Biochemist: The target is a DUF3598 domain-containing protein from Euryarchaeota.
Target sequence: MNGNTNKTDAFLKNTSIWEGEFTNYVNRAGGVTQQGKIIIETEFQNGIVIQRNIFVRPDGTRSNYVGIARMRIEGNKLLWDGETEEDPNTGAKIRNHSFEGFVTDDQIYILETYDEVLPAGDVERRRNTTHYCFLSESEAVMTANVYVNDELLVFAYTRLWKKK
Starting binder, a nanobody: QVQLQESGGGLVQPGGSLRLSCAASGFTFSDWHMRWYRQAPGEEREFVAFITAYKGRTNYADSVKGRFTISRDNGKNTLYLQMNSLKPEDTAVYFCVAYLLSFVESWGQGTQVTVSS

Backbone model:
């Protein structure tokens, strides 16, 4: 094994499957704690990484929702390369999307903001921060803060292990 | 812990009506968006209807638009689905879903609706 291997490349510049266990601390709704499993799939072609986040329900089935991010890698930056579309489950449209990503040998930092326009014009302003810390090419910890209308709504903590 | 329990399913003739209820506990119901999904035997779960936490705005699958009405009573922590003009293709297990973000959701156990002559 080359000891100079960039740990984040195992995730960003690779076709990979990672499995994880998440805990979400939800501030709204009386302080609910939610736990579950996640599968993260990555695909890398021509400087573009496509990441799919698949949530696994308590009964072991996969959620119908799949979070998809299409990002271009330019040096130590991640740039949004996808199209923001309507969420088919909620009818919400995404507007004013801003995405800033930075990558080091073992860290990924993402700041993302957008307006989520719900049916009939209700608007939720989102600010998401995401941080990955890669302990090795096969193990990472991910944390995220999700703000809705300037309130911290969710703090997420996820342990991840590469399976393929 | 979020808990959701559906009721009101049953056997009904084509053209008939049913009202489903979903009793919610363990969370501040008024803060969560609510959804109905359904699953027919051998098929994937299918979106039916959505109602927002904020102004109670609604959205429906094309297959049920005009026939089904989603509503909520925040005082009783209860979600409803009024199903009119039922068809055999509406036969499914119906699930109540509490939704806060795309990745923060909780599902009920489901209630069977059977539309048959």
């Amino acid at each position: 094994m080359n000891g100079n291997t960039n740990k984040t490349d195992a995730f960003l510049k690779n076709t990979s499957i990672w499995e994880g266990e998440f805990t979400n601390y939800v501030n709204r709704a009386g302080g609910v704690t939610q736990q579950g499993k996640i599968i993260i799939e990555t695909e890398f072609q021509n400087g573009i990484v496509i990441q799919r986040n698949i949530f696994v329900r308590p009964d072991g089935t996969r959620s119908n929702y799949v979070g998809i991010a299409r990002m271009r890698i330019e040096g130590n930056k991640l740039l949004w390369d996808g199209e923001t579309e309507e969420d088919p489950n909620t009818g919400a449209k995404i507007r004013n999307h801003s995405f800033e990503g930075f990558v080091t040998d073992d860290q990924i930092y993402i700041l993302e903001t957008y307006d989520e326009v719900l049916p009939a014009g209700d608007v939720e302003r989102r600010r998401n921060t995401t941080h990955y810390c890669f302990l090795s090419e096969s193990e990472a910890v991910m944390t995220a803060n999700v703000y809705v209308n300037d309130e911290l709504l969710v703090f997420a903590y996820t342990r991840l292990w590469k399976k393929k | 812990q979020v808990q959701l329990q559906e009721s009101g399913g049953g056997l009904v003739q084509p053209g008939g009506s049913l009202r489903l209820s979903c009793a919610a506990s363990g969370f501040t119901f008024s803060d969560w968006h609510m959804r109905w999904y359904r699953q027919a035997p051998g098929e994937e779960r299918e979106f039916v209807a959505f109602i927002t936490a904020y102004k109670g705005r609604t959205n429906y699958a094309d297959s049920v638009k005009g026939r089904f009405t989603i509503s909520r009573d925040n005082g009783k922590n209860t979600l409803y689905l009024q199903m009119n003009s039922l068809k055999p293709e509406d036969t499914a297990v119906y699930f109540c879903v509490a939704y806060l973000l795309s990745f923060v959701e909780s599902w009920g156990q489901g209630t069977q609706v059977t539309v048959s002559s």
Both chains are numbered sequentially. All structures and effects here are computed, not measured: each effect comes from comparing how a structure prediction model scores the interface before and after a change. The first step combines Y54L in CDR2 with L101G/F103S in CDR3. What do the old residues touch, and what happens?

Structural biologist: The starting nanobody has no settled placement on the target, so no contacts can be assigned to Y54, L101 or F103. Predicted affinity is lower with the three mutations, and the variant has no dependable pose either. All three remove greasy or aromatic surface, which may matter, but no contacts are there to confirm it. The start remains the reference.

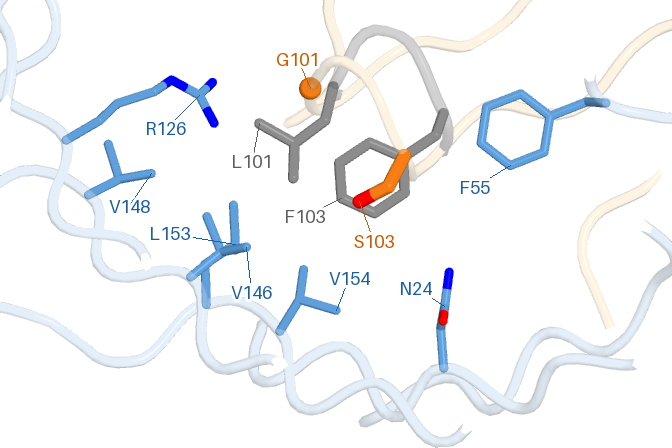
Close-up of the binder mutations F103S and L101G, old side chains gray and new ones orange, with target residues N24, F55, R126, V146, V148, L153 and V154 in blue. Each close-up shows one of several predicted models, with close polar atoms joined by dashes; the discussion ignores those that don't recur across predictions.

Biochemist: The next step is F29I/D31A in CDR1 with V104T in CDR3, again from a reference without reliable contacts. Does this trio help?

Structural biologist: It is predicted to be beneficial, and it becomes the reference. The model now settles on a pose. A31 lies against the target's R28 and hydrogen-bonds to it through its own backbone, while the backbone of T104 does the same with the target's Q34. I29 has no steady contact. Removing the acid at 31 may let the loop sit closer, but the three mutations can't be separated.

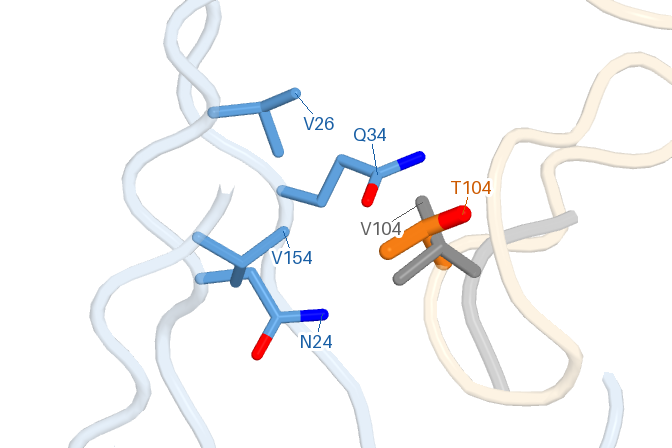
Close-up of the binder mutation V104T, with target residues N24, V26, Q34 and V154.

Biochemist: Now H33S/Y54F/L101V/F103Y. In the reference, H33 hydrogen-bonds to the target's E124, and Y54 rests on R28. L101 packs against R126, V146 and L153. F103 covers N24, F55, V146 and V154, with a backbone hydrogen bond to N24. Are these swaps tolerated?

Structural biologist: No, a large predicted loss follows, and the reference stays. The model no longer finds a reliable pose, so there are no new contacts to read. Several swaps are conservative; the shorter serine at 33 may fail to reach E124, though that is only one candidate among four.

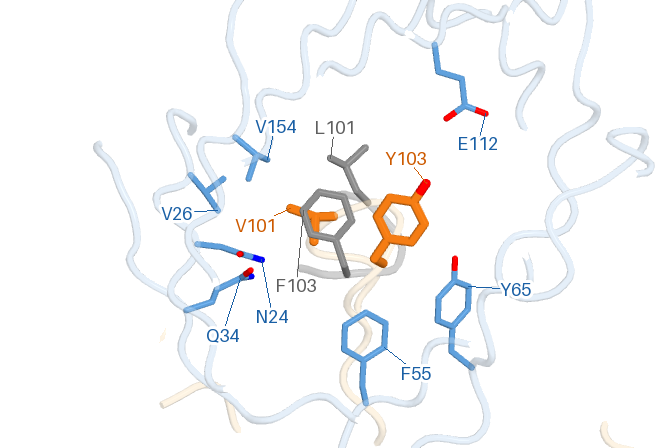
Close-up of the binder mutations F103Y and L101V, with target residues N24, V26, Q34, F55, Y65, E112 and V154.

Biochemist: The next step stays in CDR3: L100V/S102Y/T104I. L100 packs on the target's R28 and L153, S102 hydrogen-bonds to D87, and T104 holds Q34 through its backbone. What changes?

Structural biologist: The variant is predicted to bind more weakly, so the reference is unchanged. V100 moves to V26, Y102 makes a backbone hydrogen bond to N89, and I104 packs on N24 but loses the Q34 bond. Nearby, F103 gives up its contacts with N24 and V146. The new contacts probably don't repay those lost.

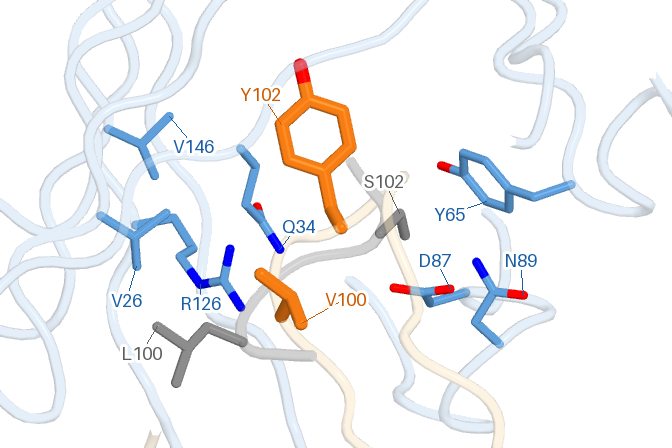
Close-up of the binder mutations S102Y and L100V, with target residues V26, Q34, Y65, D87, N89, R126 and V146.

Biochemist: H33D/L101N/E105L comes next. H33 bonds to E124, L101 fills the patch around R126, V146 and L153, and E105 only grazes Q34 and N89. Which way does it go?

Structural biologist: It is predicted to be strongly deleterious; the reference holds. No trustworthy pose remains. Aspartate at 33 would bring a negative charge toward the target's E124, also negative, which is a likely problem, though not an isolated one.

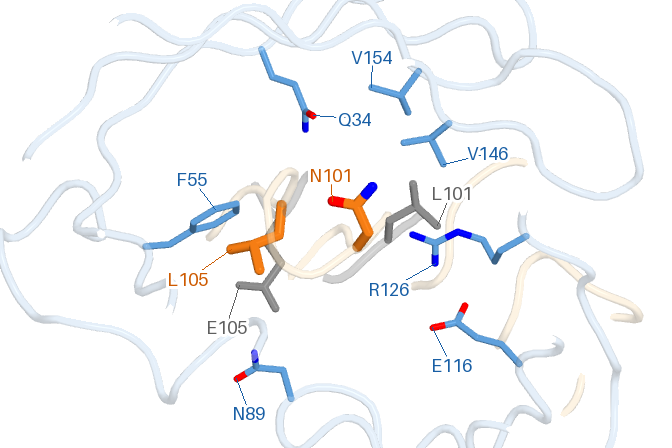
Close-up of the binder mutations L101N and E105L, the variant laid onto the earlier design's pose, with target residues Q34, F55, N89, E116, R126, V146 and V154.

Biochemist: Then a bulkier set, A31Y/T52A/L101W/S102R. A31 sits on R28 with its backbone bond, T52 only skims L118, A120 and D122, L101 packs on R126, V146 and L153, and S102 bonds to D87. Does the extra size pay?

Structural biologist: Predicted affinity is lower, and the reference stays. There are real new contacts: W101 packs on N24, V146, V154 and A156, and R102 forms a salt bridge with E112. Y31 keeps the backbone bond to R28, while A52 touches nothing steadily. But the whole pose shifts, W32 leaves V32, and L100 leaves R28 and L153. The added bulk may be what displaces the binder.

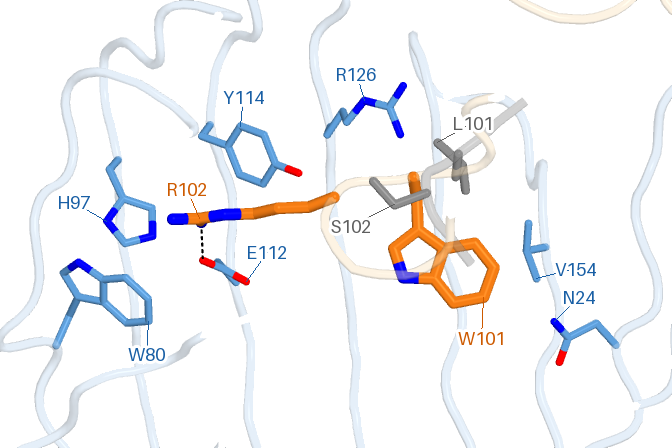
Close-up of the binder mutations L101W and S102R, with target residues N24, W80, H97, E112, Y114, R126 and V154.

Biochemist: A CDR2 pair follows, T52S/Y54H. T52 is loosely placed near L118, A120 and D122, and Y54 lies on R28. Any effect?

Structural biologist: The pair is predicted to be neutral, so the reference is kept. S52 gains a hydrogen bond to D122, while H54 only brushes R28. A polar gain and a lost aromatic contact may roughly cancel.

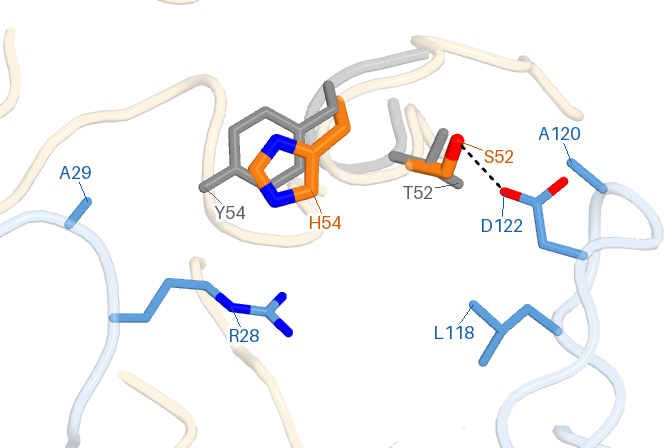
Close-up of the binder mutations T52S and Y54H, with target residues R28, A29, L118, A120 and D122.

Biochemist: Now A31N/L101F/E105D. The old residues are A31 on R28, L101 on R126, V146 and L153, and E105 at the edge of Q34 and N89. How do these close relatives fare?

Structural biologist: Much more weakly, by prediction, and the reference stands. The pose is lost, and the contacts don't explain why: F101 is still greasy and D105 keeps its charge.

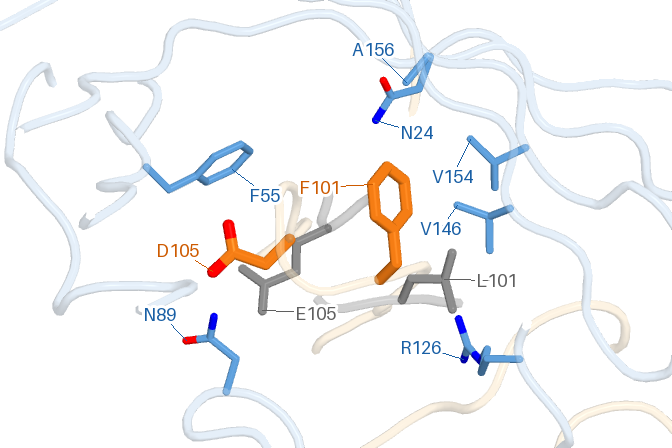
Close-up of the binder mutations L101F and E105D, with target residues N24, F55, N89, R126, V146, V154 and A156.

Biochemist: The next step is Y99T/L100W/S106T. Y99 packs on T90, L100 on R28 and L153, and S106 hydrogen-bonds to Q34. Better or worse?

Structural biologist: There is a large predicted loss, with no reliable pose, and the reference remains. Threonine at 99 lacks the aromatic ring that covered T90, which may contribute, but three mutations arrive together.

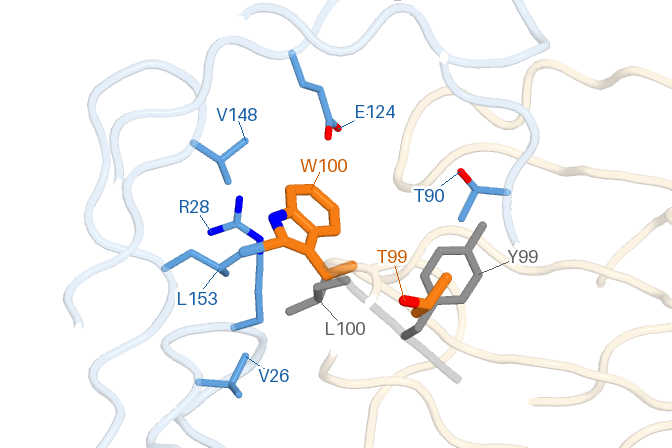
Close-up of the binder mutations L100W and Y99T, with target residues V26, R28, T90, E124, V148 and L153.

Biochemist: A31Y returns, this time with Y54G/L101S/F103P. A31 and Y54 both sit on R28; L101 and F103 cover the greasy strand residues, including V146, and F103 also has its backbone bond to N24. What is the prediction?

Structural biologist: This variant is predicted to bind more weakly, so the reference doesn't move. Its pose can't be trusted. Glycine at 54 has no side chain to lay on R28, and serine at 101 is small and polar, so lost packing is a reasonable inference.

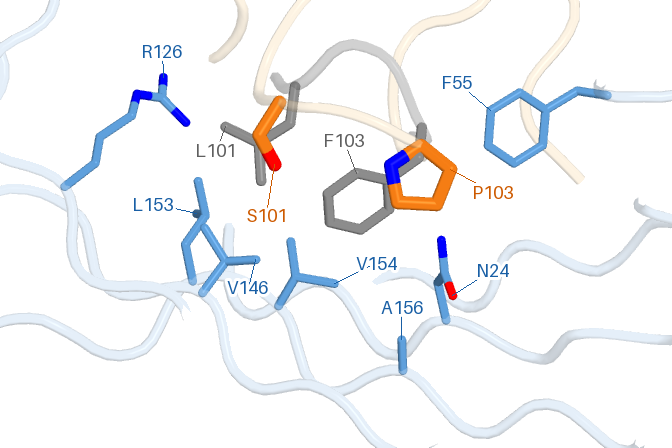
Close-up of the binder mutations F103P and L101S, with target residues N24, F55, R126, V146, L153, V154 and A156.

Biochemist: Next, F27H/L100K/L101R. F27 lightly meets V32, L100 packs on R28 and L153, and L101 on R126, V146 and L153. Can this area take positive charge?

Structural biologist: It is predicted to be strongly deleterious, the placement is lost, and the reference stays. Lysine at 100 and arginine at 101 would point positive charge at a region that already holds the target's R28 and R126, so repulsion is a likely cause.

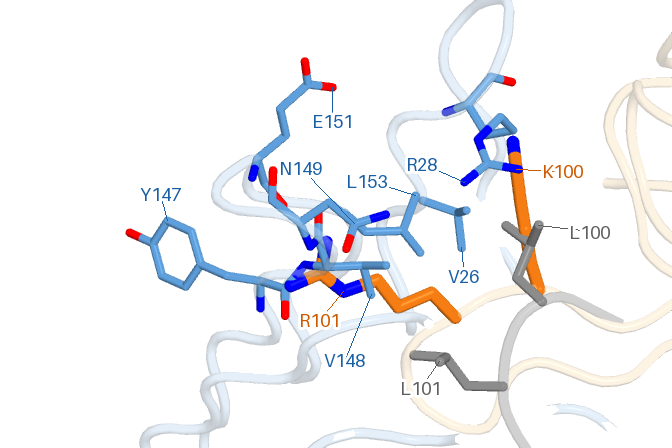
Close-up of the binder mutations L101R and L100K, the variant laid onto the earlier design's pose, with target residues V26, R28, Y147, V148, N149, E151 and L153.

Biochemist: Then R35M/N59S/L100V/F103W. R35 hydrogen-bonds to the backbone of N89, N59 packs on P119, L100 sits on R28 and L153, and F103 covers N24, F55, V146 and V154. Does this set do better?

Structural biologist: Yes, predicted affinity is higher, and this becomes the reference. M35 packs on T90. S59 bonds to the backbone of P119 and also touches A120. V100 reaches V26 as well as R28 and L153, and W103 spreads over F55, Y65, V146 and V154. The larger aromatic surface at 103 may help, but credit is shared among four mutations.

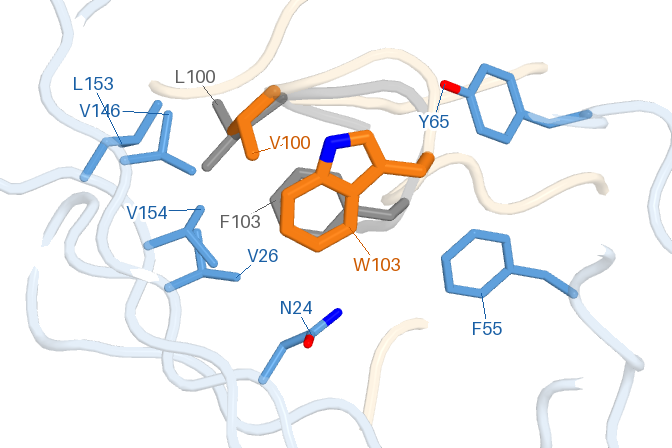
Close-up of the binder mutations F103W and L100V, with target residues N24, V26, F55, Y65, V146, L153 and V154.

Biochemist: From there, F50G/Y54R/S59D/E105Y. F50 packs on L118, P119 and A120, Y54 on R28, and E105 on N89, while S59 has the P119 and A120 contacts just described. What follows?

Structural biologist: A large predicted loss, with no dependable pose, so the reference is retained. Y54R would put one arginine against another, the target's R28, and like charges repel. Losing the F50 ring could matter just as much.

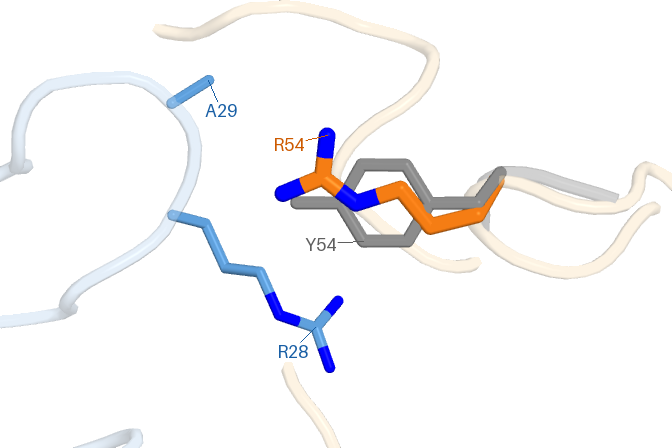
Close-up of the binder mutation Y54R, the variant laid onto the earlier design's pose, with target residues R28 and A29.

Biochemist: The next step is W103I/T104Y. W103 covers F55, Y65, V146 and V154, and T104 keeps its backbone bond to Q34. Is the tryptophan replaceable here?

Structural biologist: Not by this pair: predicted affinity is lower, and the reference stays. I103 only grazes F55 and Y65, and Y104 packs on N24 without the Q34 bond. Y99 does gain a hydrogen bond to E116. The smaller isoleucine probably covers too little of the greasy surface.

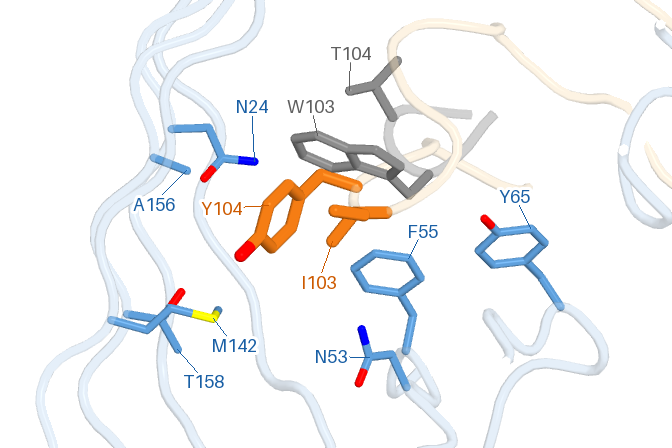
Close-up of the binder mutations W103I and T104Y, with target residues N24, N53, F55, Y65, M142, A156 and T158.

Biochemist: Another try at 103 is Y54Q/W103M/E105N. Y54 rests on R28, W103 on its four greasy neighbors, and E105 on N89. What does the model say?

Structural biologist: The trio is predicted to be deleterious, and the reference is unchanged. Q54 finds no steady partner, M103 keeps only Y65, and N105 makes only faint contacts. V100 also comes away from V26 and R28. Less aromatic surface at 54 and 103 is a plausible reason.

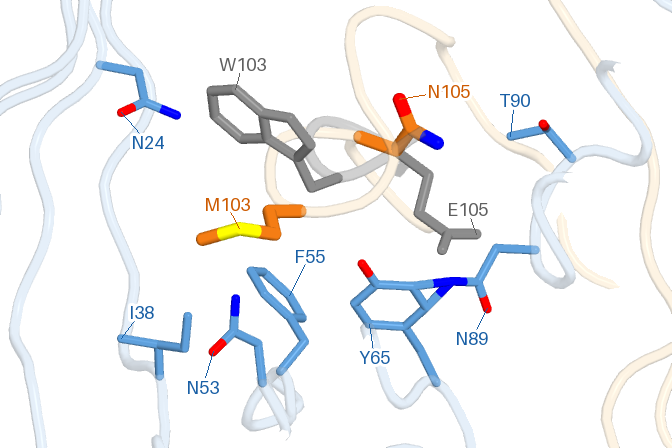
Close-up of the binder mutations W103M and E105N, with target residues N24, I38, N53, F55, Y65, N89 and T90.

Biochemist: Now G26D/W32Y/Y99D/S106A. G26 is at the edge of V32, W32 packs on V26 and V32, Y99 on T90, and S106 lies close to Q34. Does the binder hold on?

Structural biologist: It is predicted to bind far more weakly, and the reference stays. D99 forms a salt bridge with R126 but also sits near E116, another negative charge, which may offset the benefit. Y32 keeps V26 and loses V32, and neither D26 nor A106 has a steady contact.

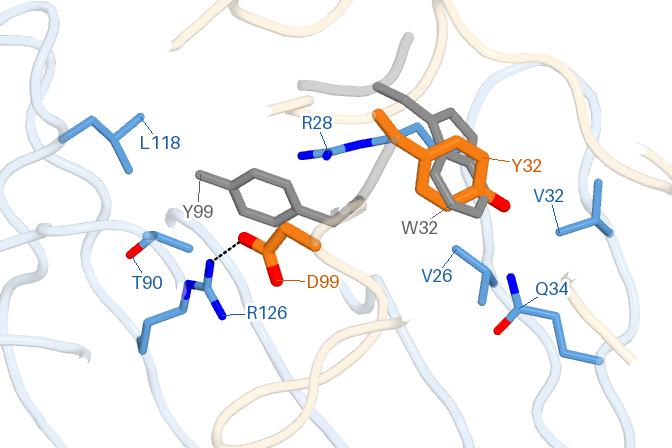
Close-up of the binder mutations W32Y and Y99D, with target residues V26, R28, V32, Q34, T90, L118 and R126.

Biochemist: T52S returns, now with W103G. T52 is loosely near L118, A120 and D122, and W103 packs on F55, Y65, V146 and V154. Can glycine stand in for that ring?

Structural biologist: The pair is predicted to be beneficial and becomes the reference. G103 barely meets N24 and F55, and S52 stays loosely near D122. S102 now hydrogen-bonds to T90 and E116 instead of D87. The contacts don't fully account for a gain after so much packing is lost; a freer loop that lets S102 find new partners is one possibility.

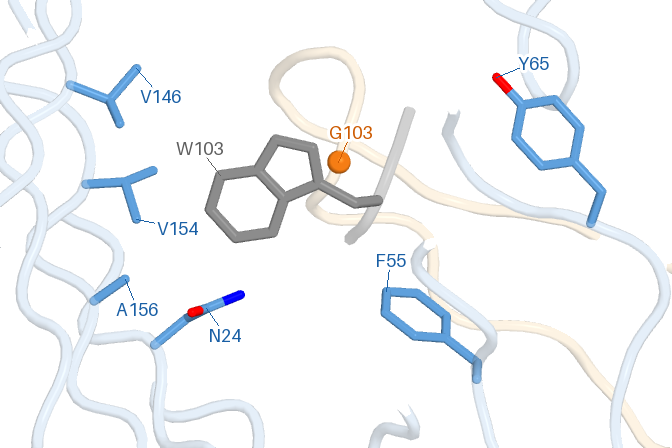
Close-up of the binder mutation W103G, with target residues N24, F55, Y65, V146, V154 and A156.

Biochemist: The next step is L101G/G103W. L101 packs on V146, V148, L153 and V154, while G103 makes little contact. What does moving the bulk from 101 to 103 do?

Structural biologist: It brings a predicted gain, and this variant becomes the reference. G101 only skims R126 and V146. W103 now packs on I38, N53, M142 and A156, a different set from before, with a backbone hydrogen bond to N24. Q1 and V2 also reach Q34. A small residue at 101 may give the tryptophan room to settle among these neighbors.

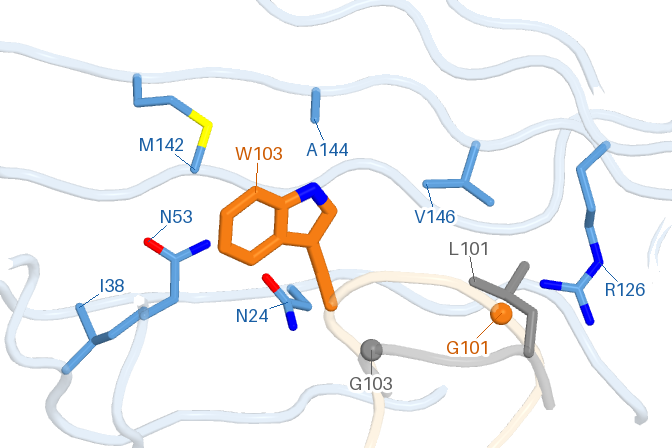
Close-up of the binder mutations G103W and L101G, with target residues N24, I38, N53, R126, M142, A144 and V146.

Biochemist: That was the last step. Which design is best overall?

Structural biologist: The current reference, with F29I/D31A/R35M/T52S/N59S/L100V/L101G/F103W/V104T relative to the start. It is predicted to bind far more tightly than the start, with a confident modelled interface; whether it really binds is unknown.
Best design: QVQLQESGGGLVQPGGSLRLSCAASGFTISAWHMMWYRQAPGEEREFVAFISAYKGRTSYADSVKGRFTISRDNGKNTLYLQMNSLKPEDTAVYFCVAYVGSWTESWGQGTQVTVSS

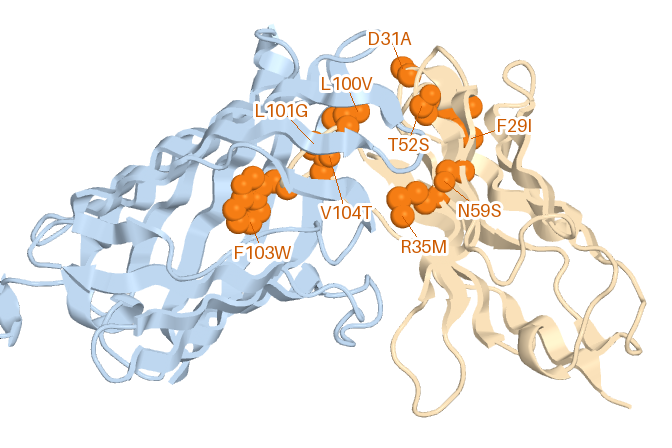
The whole final complex, target pale blue and binder pale orange, with side chains that differ from the start shown as orange spheres.

Biochemist: So what does this target want from a binder?

Structural biologist: No mutation was tried alone, so these are leanings. The predictions favor a large aromatic at 103 beside a small residue at 101. W103 then packs among I38, N53, M142 and A156. The two positions seem to depend on each other: L101G accompanies a loss beside F103S and a gain beside G103W, and W103G accompanies a gain while L101 is present.

Around that center, the predictions favor T104, whose backbone holds Q34; isoleucine and tyrosine there lose that bond in weaker variants. They also favor A31 and an aromatic Y54 against R28, though Y54H came out neutral in its pair. W32 covers V26 and V32, H33 bonds to E124, and F50 with S59 covers the P119 and A120 loop. Y99 suits T90, and a modest greasy valine suits 100. R57 forms a salt bridge with D122 in the final model, but was never varied.

What to avoid, as far as the predictions go, is acid at 33, near E124, or at 99, near E116, and added positive charge at 54, 100 or 101, near R28 and R126. Changes at 105 and 106 appear only in weaker variants, so E105 and S106 are best left alone, with the reason still open.